Researcher: The target is BolA-like protein 1 from the Colletotrichum spaethianum species complex, possibly a single domain of it, and the binder is a nanobody.

Target sequence: MSSATPVEDAIRTKVTAAFSPTTLEIYNDSHLHSHHKAMAGSTSKETHFRLVITSEAFKSKMQSARHRMVYALLREEMAREGGIHALQLKTLTPEEEERQKAKKAAEAQSSEDSA

Starting nanobody: QVQLQESGGGLVQAGGSLRLSCAASGTISSFKFGGWYRQAPGKERELVAGISNNGITAYADSVKSRFTISRDNAKNTVYLQMNSLKPEDTAVYYCAAIEDLLGGDPYWGQGTQVTVSS

Here is the predicted structure of the unmutated complex.
């Protein structure tokens, strides 16, 4: 059950403890990269992830700093054989998330009006 | 430099308790994340519990409700209280700490053996 996804479980545990996120989305995209014949011998199903993390811990930090914080937290999971090979990050403060939602809502309203 | 030293491991009967300690040189209040990993023979090292500099905790499902992580900033020490121990908890337990998430590799202790007999 949870042992079937040990890398995702580690990500969730560590990010929750370190960042106390108000949003945490974890996407395993490994299936998009497993179609090569050389991968026939590979058993890892947890190599490519996208994370969306919203946390007050990112306040007053540039995107590059936020990404380094997440990479440092997940170093063990990235370093080991069969671990995380690729990690894409979207890192927001709660204020940035609200502004992004408001901007998308305004753009959607403008598009509907012009239609 | 941060140096980590684990202590408190040993042999204990199933149902028993142990308290692991991880003493850090340097100020423990300066590191952003502390955690305990364990590794049983033939298995991958797994995260057991984590604690932030603010005291926020999280646990692996396999130890939830039985283990408690805590920290004492005045003593620069992180603890793992392990209750209701089972033979499956037998492993080498490692303390890890990340001083500054902006630039550092994690620091690791040398490990302490925990053996739970039936």
């Amino acid at each position: 059950m949870s042992s079937a996804t040990p890398v995702e479980d580690a990500i969730r545990t560590k990010v929750t403890a370190a960042f106390s996120p108000t949003t945490l989305e974890i996407y395993n995209d490994s299936h998009l990269h497993s179609h090569h014949k050389a991968m026939a011998g590979s058993t890892s199903k947890e190599t490519h992830f996208r994370l969306v993390i919203t946390s007050e811990a990112f306040k007053s930090k540039m995107q590059s700093a936020r990404h380094r914080m997440v990479y440092a937290l997940l170093r063990e999971e990235m370093a080991r054989e069969g671990g995380i090979h690729a990690l894409q990050l979207k890192t927001l403060t709660p204020e940035e998330e609200e502004r992004q939602k408001a901007k998308k809502a305004a753009e959607a309203q403008s598009s509907e009006d012009s239609a | 430099q941060v140096q980590l030293q684990e202590s408190g491991g040993g042999l204990v009967q199933a149902g028993g308790s142990l308290r692991l300690s991880c003493a850090a040189s340097g100020t423990i209040s300066s590191f952003k994340f502390g955690g305990w990993y364990r590794q049983a023979p033939g298995k991958e090292r797994e995260l057991v519990a984590g604690i932030s500099n603010n005291g926020i905790t999280a646990y692996a499902d396999s130890v939830k409700s039985r283990f408690t992580i805590s920290r004492d900033n005045a003593k620069n020490t992180v603890y793992l209280q392990m209750n209701s121990l089972k033979p499956e908890d037998t492993a080498v337990y490692y303390c890890a700490a990340i001083e500054d998430l902006l630039g550092g590799d994690p620091y690791w202790g040398q490990g302490t053996q925990v053996t739970v007999s039936s």

Where does it sit?

Modeller: Mainly against two helical stretches of the target, around residues 9–19 and 65–77. All structures and outcomes here are computed, with no experimental measurements behind them. Nanobody numbering is sequential, and each variant is built on and compared with the best design so far.

Researcher: What do F33N in CDR1 and P106R in CDR3 do?

Modeller: Phe33 rests on target Lys14, Ala17 and Leu73, and Pro106 on target Arg75. The variant scores far below the start and has no reliable pose. Asparagine may leave a greasy patch uncovered, or arginine may repel Arg75.

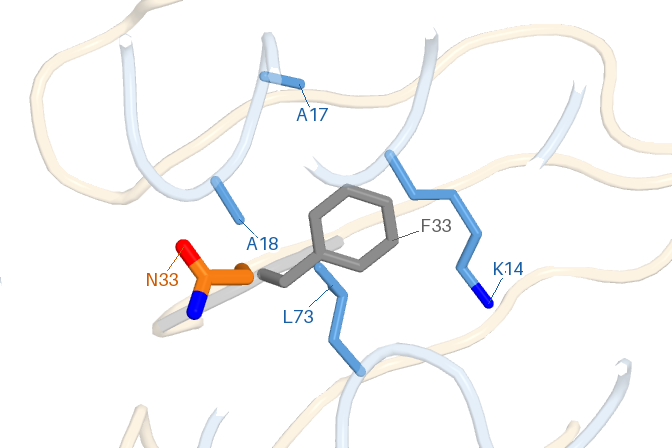
F33N overlaid on the earlier pose near target Lys14, Ala17 and Leu73, with the old side chain gray, the new orange and the target blue. In every panel, a dashed line is a polar contact in that particular model; the text counts only contacts that most of the models share.

Researcher: And G34M with I56N?

Modeller: Gly34 has no steady target contact, while Ile56 in CDR2 lies against target Ala17. The pair is predicted to boost binding greatly and is carried forward. Asn56 keeps Ala17 and hydrogen-bonds to target Ser20, so an amide may suit this polar edge. Met34 makes no lasting contact but could act indirectly. Binder Gly103 gains a backbone hydrogen bond to target Arg75, binder Glu88 meets target Met1, and binder Leu102 leaves target Ala65 and Met69.

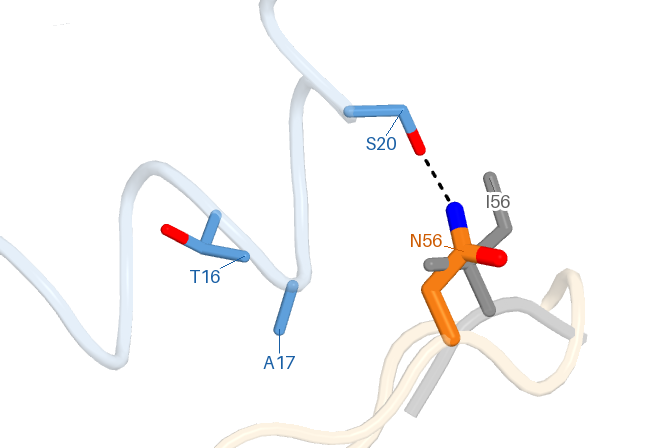
I56N beside target Thr16, Ala17 and Ser20.

Researcher: How about N56K and G103A?

Modeller: These replace the residues bonding to target Ser20 and Arg75. The variant ranks much lower, with no dependable placement. Lysine may be too long for the Ser20 bond, or alanine may restrict a backbone shape that glycine allows.

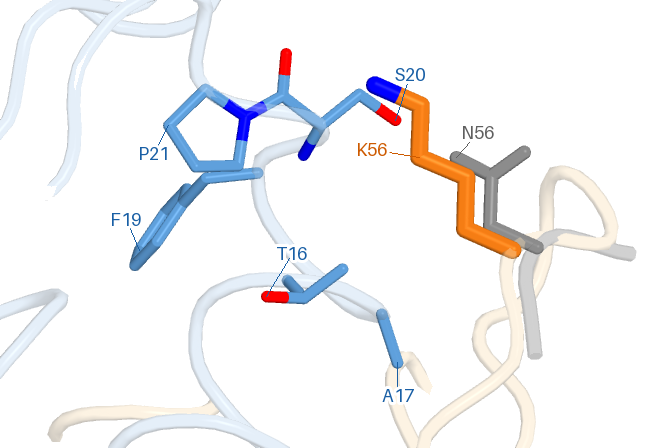
N56K overlaid on the earlier pose near target Ala17 and Ser20.

Researcher: What about N56G with D105A?

Modeller: Asn56 touches target Ala17 and Ser20, and Asp105 forms a salt bridge with target Arg75. The modelled interaction gets much weaker, and its geometry is uncertain. Both polar side chains are gone, so either loss could be responsible.

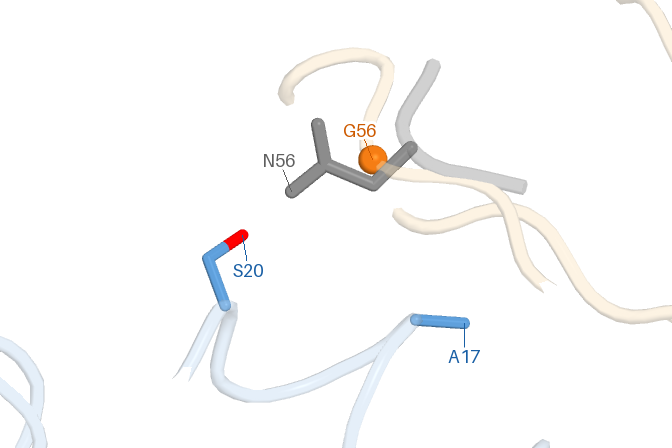
N56G beside target Ala17 and Ser20.

Researcher: Take G103T and P106Y.

Modeller: Gly103 bonds to target Arg75, which Pro106 only grazes. This scores below the best design so far. Tyr106 lies on Arg75 and hydrogen-bonds to target Lys14 and the Leu73 backbone, and binder Leu102 regains target Ala65 and Met69. Thr103 loses the backbone bond, however. Threonine's branched side chain may strain the loop, but added contacts evidently don't guarantee a gain.

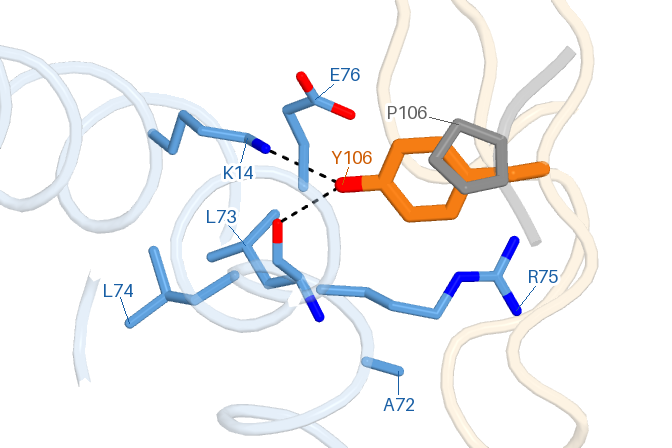
P106Y among target Lys14, Leu73 and Arg75.

Researcher: What happens with F33R and L101V?

Modeller: Phe33 covers target Lys14, Ala17 and Leu73, while Leu101 nestles among target Phe19, Met69, Ala72 and Leu73. The mutations are predicted to diminish binding sharply, leaving no trustworthy pose. Arginine would bring positive charge near Lys14, and valine may fill the hydrophobic patch poorly.

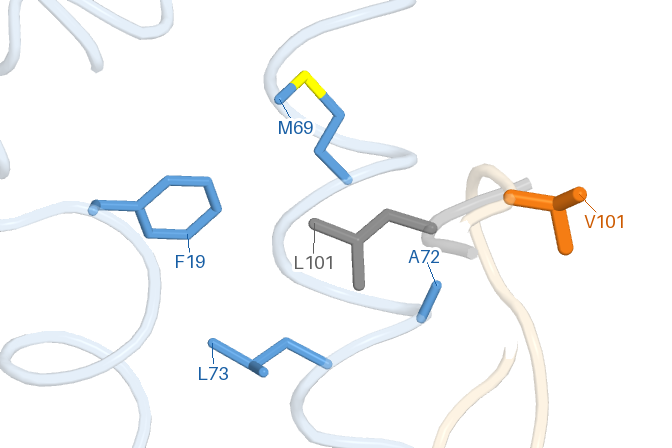
L101V overlaid on the earlier pose near target Phe19, Met69, Ala72 and Leu73.

Researcher: And A58R, I98L and L101R together?

Modeller: Ala58 sits against target Thr13 and Thr16, Ile98 against target Leu73, and Leu101 in that hydrophobic patch. The variant ranks far lower and cannot be placed confidently. Arginine could crowd the helix at 58 or bury a charge at 101.

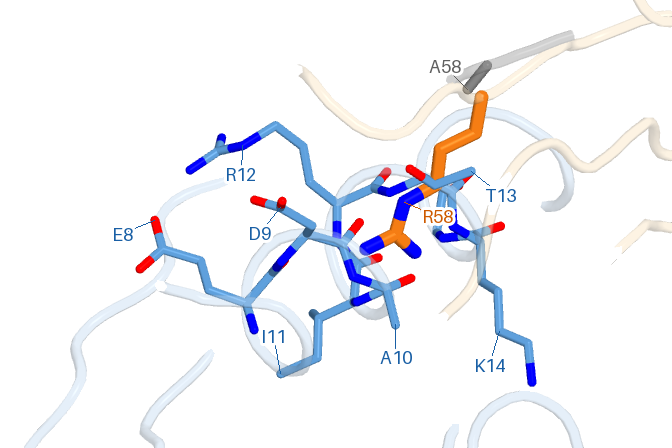
A58R overlaid on the earlier pose near target Asp9, Arg12 and Thr13.

Researcher: How do I98F and G103Q fare?

Modeller: Ile98 touches target Leu73, and Gly103 bonds to target Arg75. The result scores well below the best design so far, without a settled pose. Both replacements add bulk, which CDR3 may not accommodate.

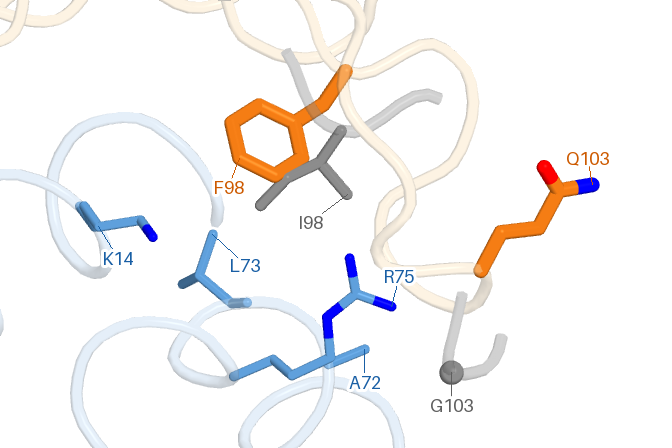
I98F and G103Q with target Lys14, Ala72, Leu73 and Arg75.

Researcher: What of S52F, T57L and L102F?

Modeller: Ser52 hydrogen-bonds to the backbone of target Ala17, Thr57 brushes that residue, and Leu102 brushes target Ala72. The modelled interaction becomes far weaker, and no clear arrangement emerges. Phenylalanine at 52 removes the hydroxyl and may crowd the helix, though the other mutations could contribute.

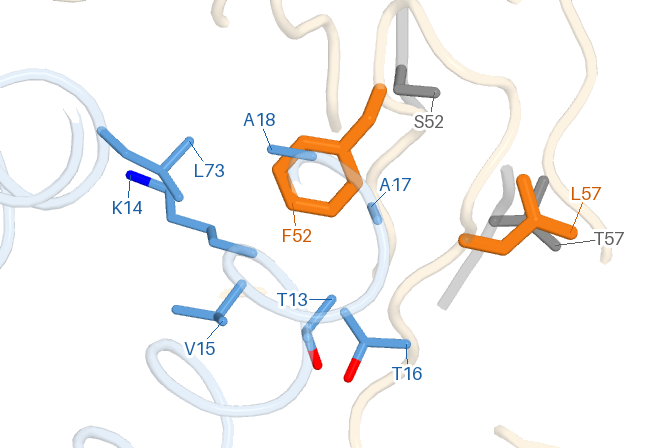
S52F and T57L overlaid on the earlier pose near target Thr16, Ala17 and Ala18.

Researcher: Consider Y59R with I98V.

Modeller: Tyr59 makes a backbone hydrogen bond to target Thr13, and Ile98 contacts target Leu73. This ranks much lower, with an unreliable pose. Valine shortens the reach toward Leu73, while arginine could in principle keep a backbone bond, so the cause is unclear.

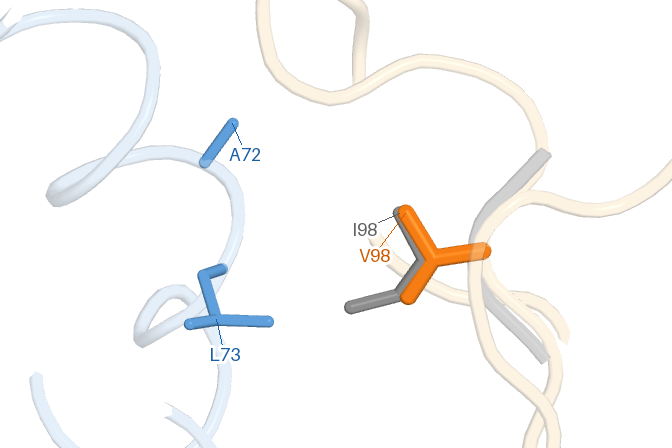
I98V overlaid on the earlier pose near target Ala72 and Leu73.

Researcher: And Y59W with D105S?

Modeller: The old residues provide the bond to target Thr13 and the salt bridge to target Arg75. Binding is predicted to diminish greatly, and placement is uncertain. Losing Asp105 again suggests that its charge matters, although it never changes alone.

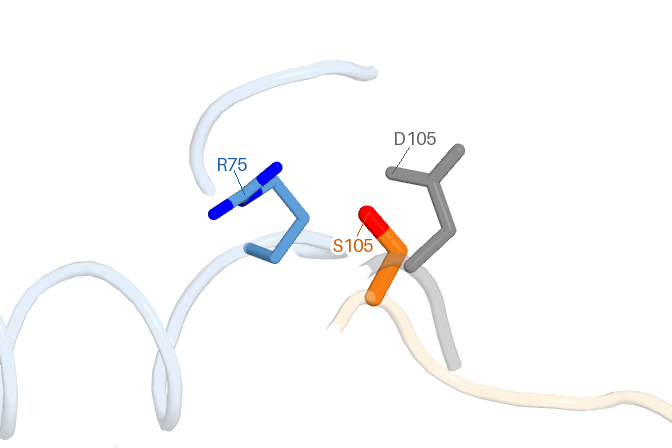
D105S overlaid on the earlier pose near target Arg75.

Researcher: What about swapping isomers, I98L and L101I?

Modeller: Both old residues touch target Leu73, with Leu101 also reaching Phe19, Met69 and Ala72. The variant scores far below the best design so far and lacks a credible pose. Hydrophobicity is preserved, so branching may matter at one position or in combination.

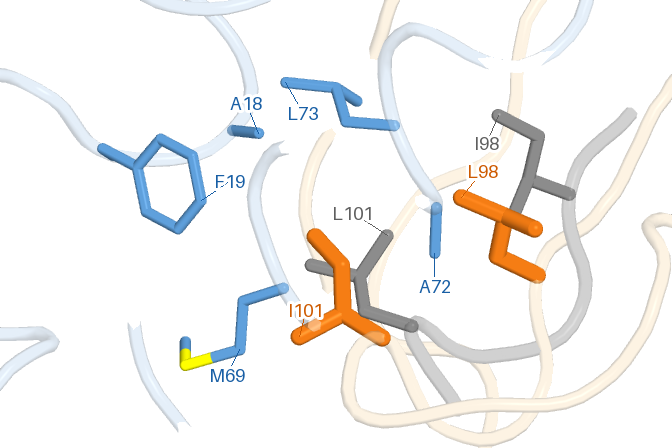
L101I and I98L with target Phe19, Met69, Ala72 and Leu73.

Researcher: How about L101M and P106Q?

Modeller: Leu101 fills the hydrophobic patch, and Pro106 skims target Arg75. The modelled interaction gets much weaker. Met101 holds no steady contact, Gln106 only grazes target Arg75 and Glu76, and the backbone bond to Arg75 shifts from binder Gly103 to Gly104. Vacating the patch is a plausible cause.

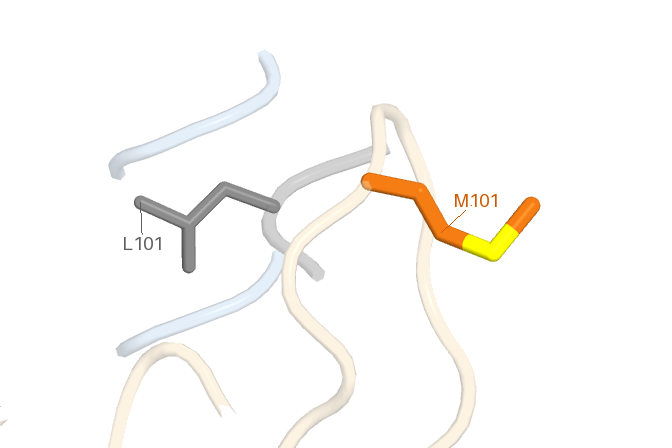
L101M, with the old binder overlaid on the new pose and no target residue close enough to draw.

Researcher: What do K32Q, N54L and P106W do?

Modeller: Lys32 and Asn54 have no stable target contacts, and Pro106 just reaches target Arg75. This variant ranks higher and becomes the best design so far. Trp106 lies against target Leu73 and Arg75 and hydrogen-bonds to the Ala72 backbone. Binder Leu102 settles on target Ala65, Arg68 and Met69, while binder Ile98 and Gly103 lose their contacts. Tryptophan's broad ring and NH donor may explain the gain, though Gln32 and Leu54 could help without touching the target.

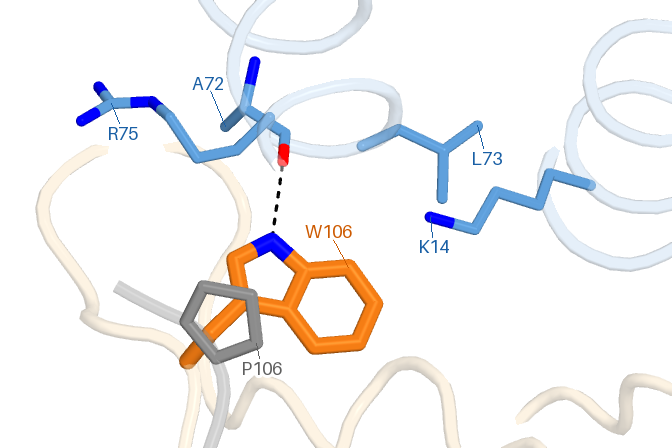
P106W among target Lys14, Ala72, Leu73 and Arg75.

Researcher: From there, S52R and L102D?

Modeller: Ser52 now lightly touches target Ala17 and Ala18, and Leu102 covers target Ala65, Arg68 and Met69. They are predicted to diminish binding severely, with no convincing pose. Arginine may not fit at 52, and aspartate suits nonpolar packing poorly, even with Arg68 nearby.

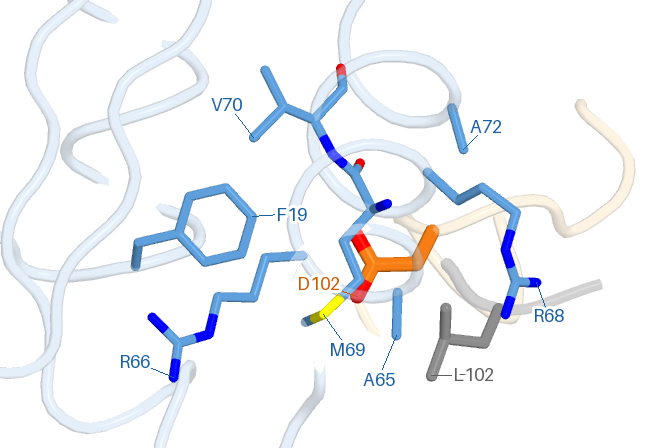
L102D overlaid on the earlier pose near target Ala65, Arg68 and Met69.

Researcher: And G50E with L102I?

Modeller: Gly50 grazes target Thr13 and Ala17, and Leu102 lies along the helix at target Met69. The variant ranks far lower, its placement unresolved. Glutamate may force bulk and charge into a tight space, or isoleucine may fit the helix differently.

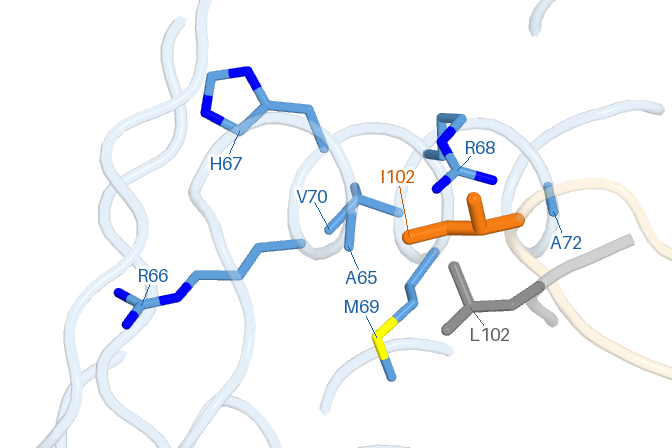
L102I overlaid on the earlier pose near target Ala65, Arg68 and Met69.

Researcher: What about Y59S and L101I?

Modeller: Tyr59 bonds to target Thr13, and Leu101 spans the hydrophobic patch. The ranking is essentially unchanged, so neither mutation is kept. Ser59 only brushes Thr13, Ile101 retains just target Met69, and binder Phe33 gains target Ala18. Isoleucine is therefore tolerated here, and its earlier result may reflect I98L or the different background.

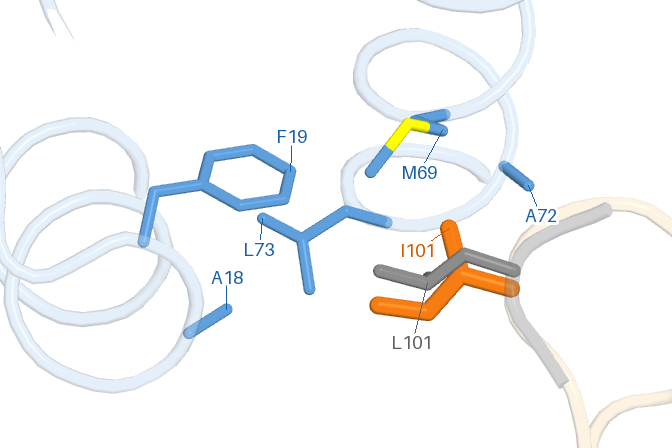
L101I beside target Phe19, Met69, Ala72 and Leu73.

Researcher: Take N56W, L102E and W106D.

Modeller: Asn56 engages target Ala17 and Ser20, Leu102 the helix around target Met69, and Trp106 target Ala72, Leu73 and Arg75. The modelled interaction gets far weaker, with no reliable pose. Nearby target arginines apparently don't compensate for exchanging hydrophobic residues for acids, though bulk at 56 could also be responsible.

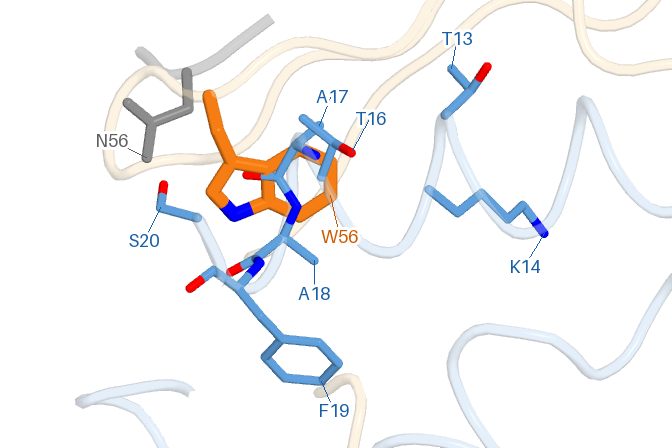
N56W overlaid on the earlier pose near target Thr16, Ala17 and Ser20.

Researcher: And Q32S, G103T and W106Y?

Modeller: Gln32 and Gly103 make no steady contact, while Trp106 meets target Ala72, Leu73 and Arg75. This scores below the best design so far. Tyr106 stays on Arg75 and bonds to target Lys14, but loses Ala72 and Leu73, and binder Leu102 leaves target Arg68. Binder Ile98 and Gly104 pick up target Leu73 and Arg75, respectively. Tyrosine may fit less well, but both Tyr106 variants also carry Thr103, so their effects cannot be separated.

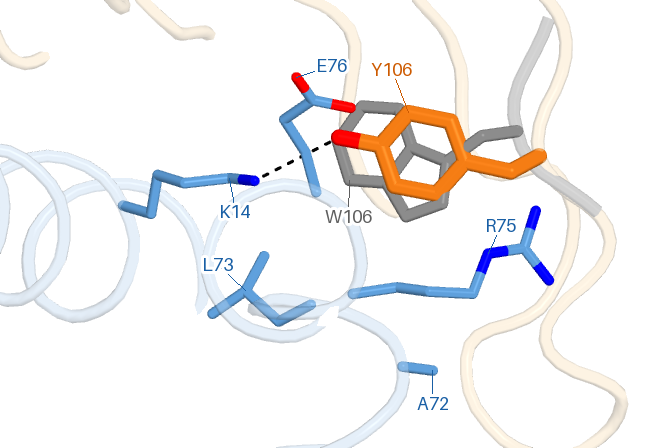
W106Y among target Lys14, Ala72, Leu73 and Arg75.

Researcher: Which design is best overall?

Modeller: The one carrying K32Q, G34M, N54L, I56N and P106W. It ranks far higher than the start, with a confidently predicted interface.

Final nanobody: QVQLQESGGGLVQAGGSLRLSCAASGTISSFQFMGWYRQAPGKERELVAGISNLGNTAYADSVKSRFTISRDNAKNTVYLQMNSLKPEDTAVYYCAAIEDLLGGDWYWGQGTQVTVSS

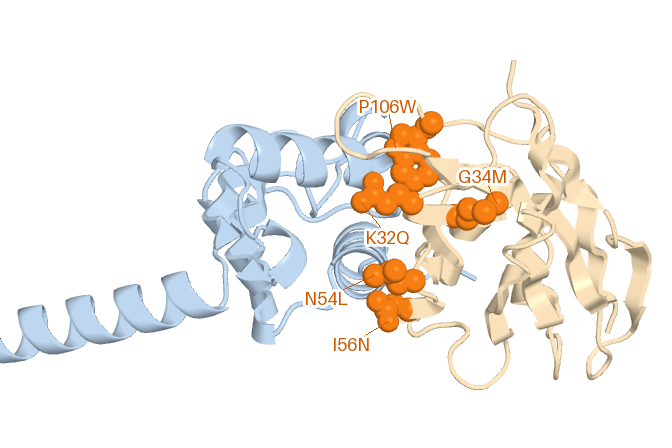
The final complex, with the target pale blue, the binder pale orange and side chains that differ from the start as orange spheres.

Researcher: What does this target want from a binder?

Modeller: The predictions favor hydrophobic coverage around target Met69 and Leu73, supplied by binder Phe33, Leu101, Leu102 and Trp106, whose ring also donates a hydrogen bond. They favor Asn56 beside target Ser20 and small residues at binder positions 50, 52 and 58. The framework contributes too: Tyr37 bonds to target Lys14 and Glu77, Arg45 to Arg80, and Leu47 and Trp108 rest against the helices.

Mutations always come in groups, so individual preferences remain inferences. The predictions lean toward retaining binder Ile98, Gly103 and Asp105, and against charges at the hydrophobic positions or bulky side chains where CDR2 closely approaches the target helix.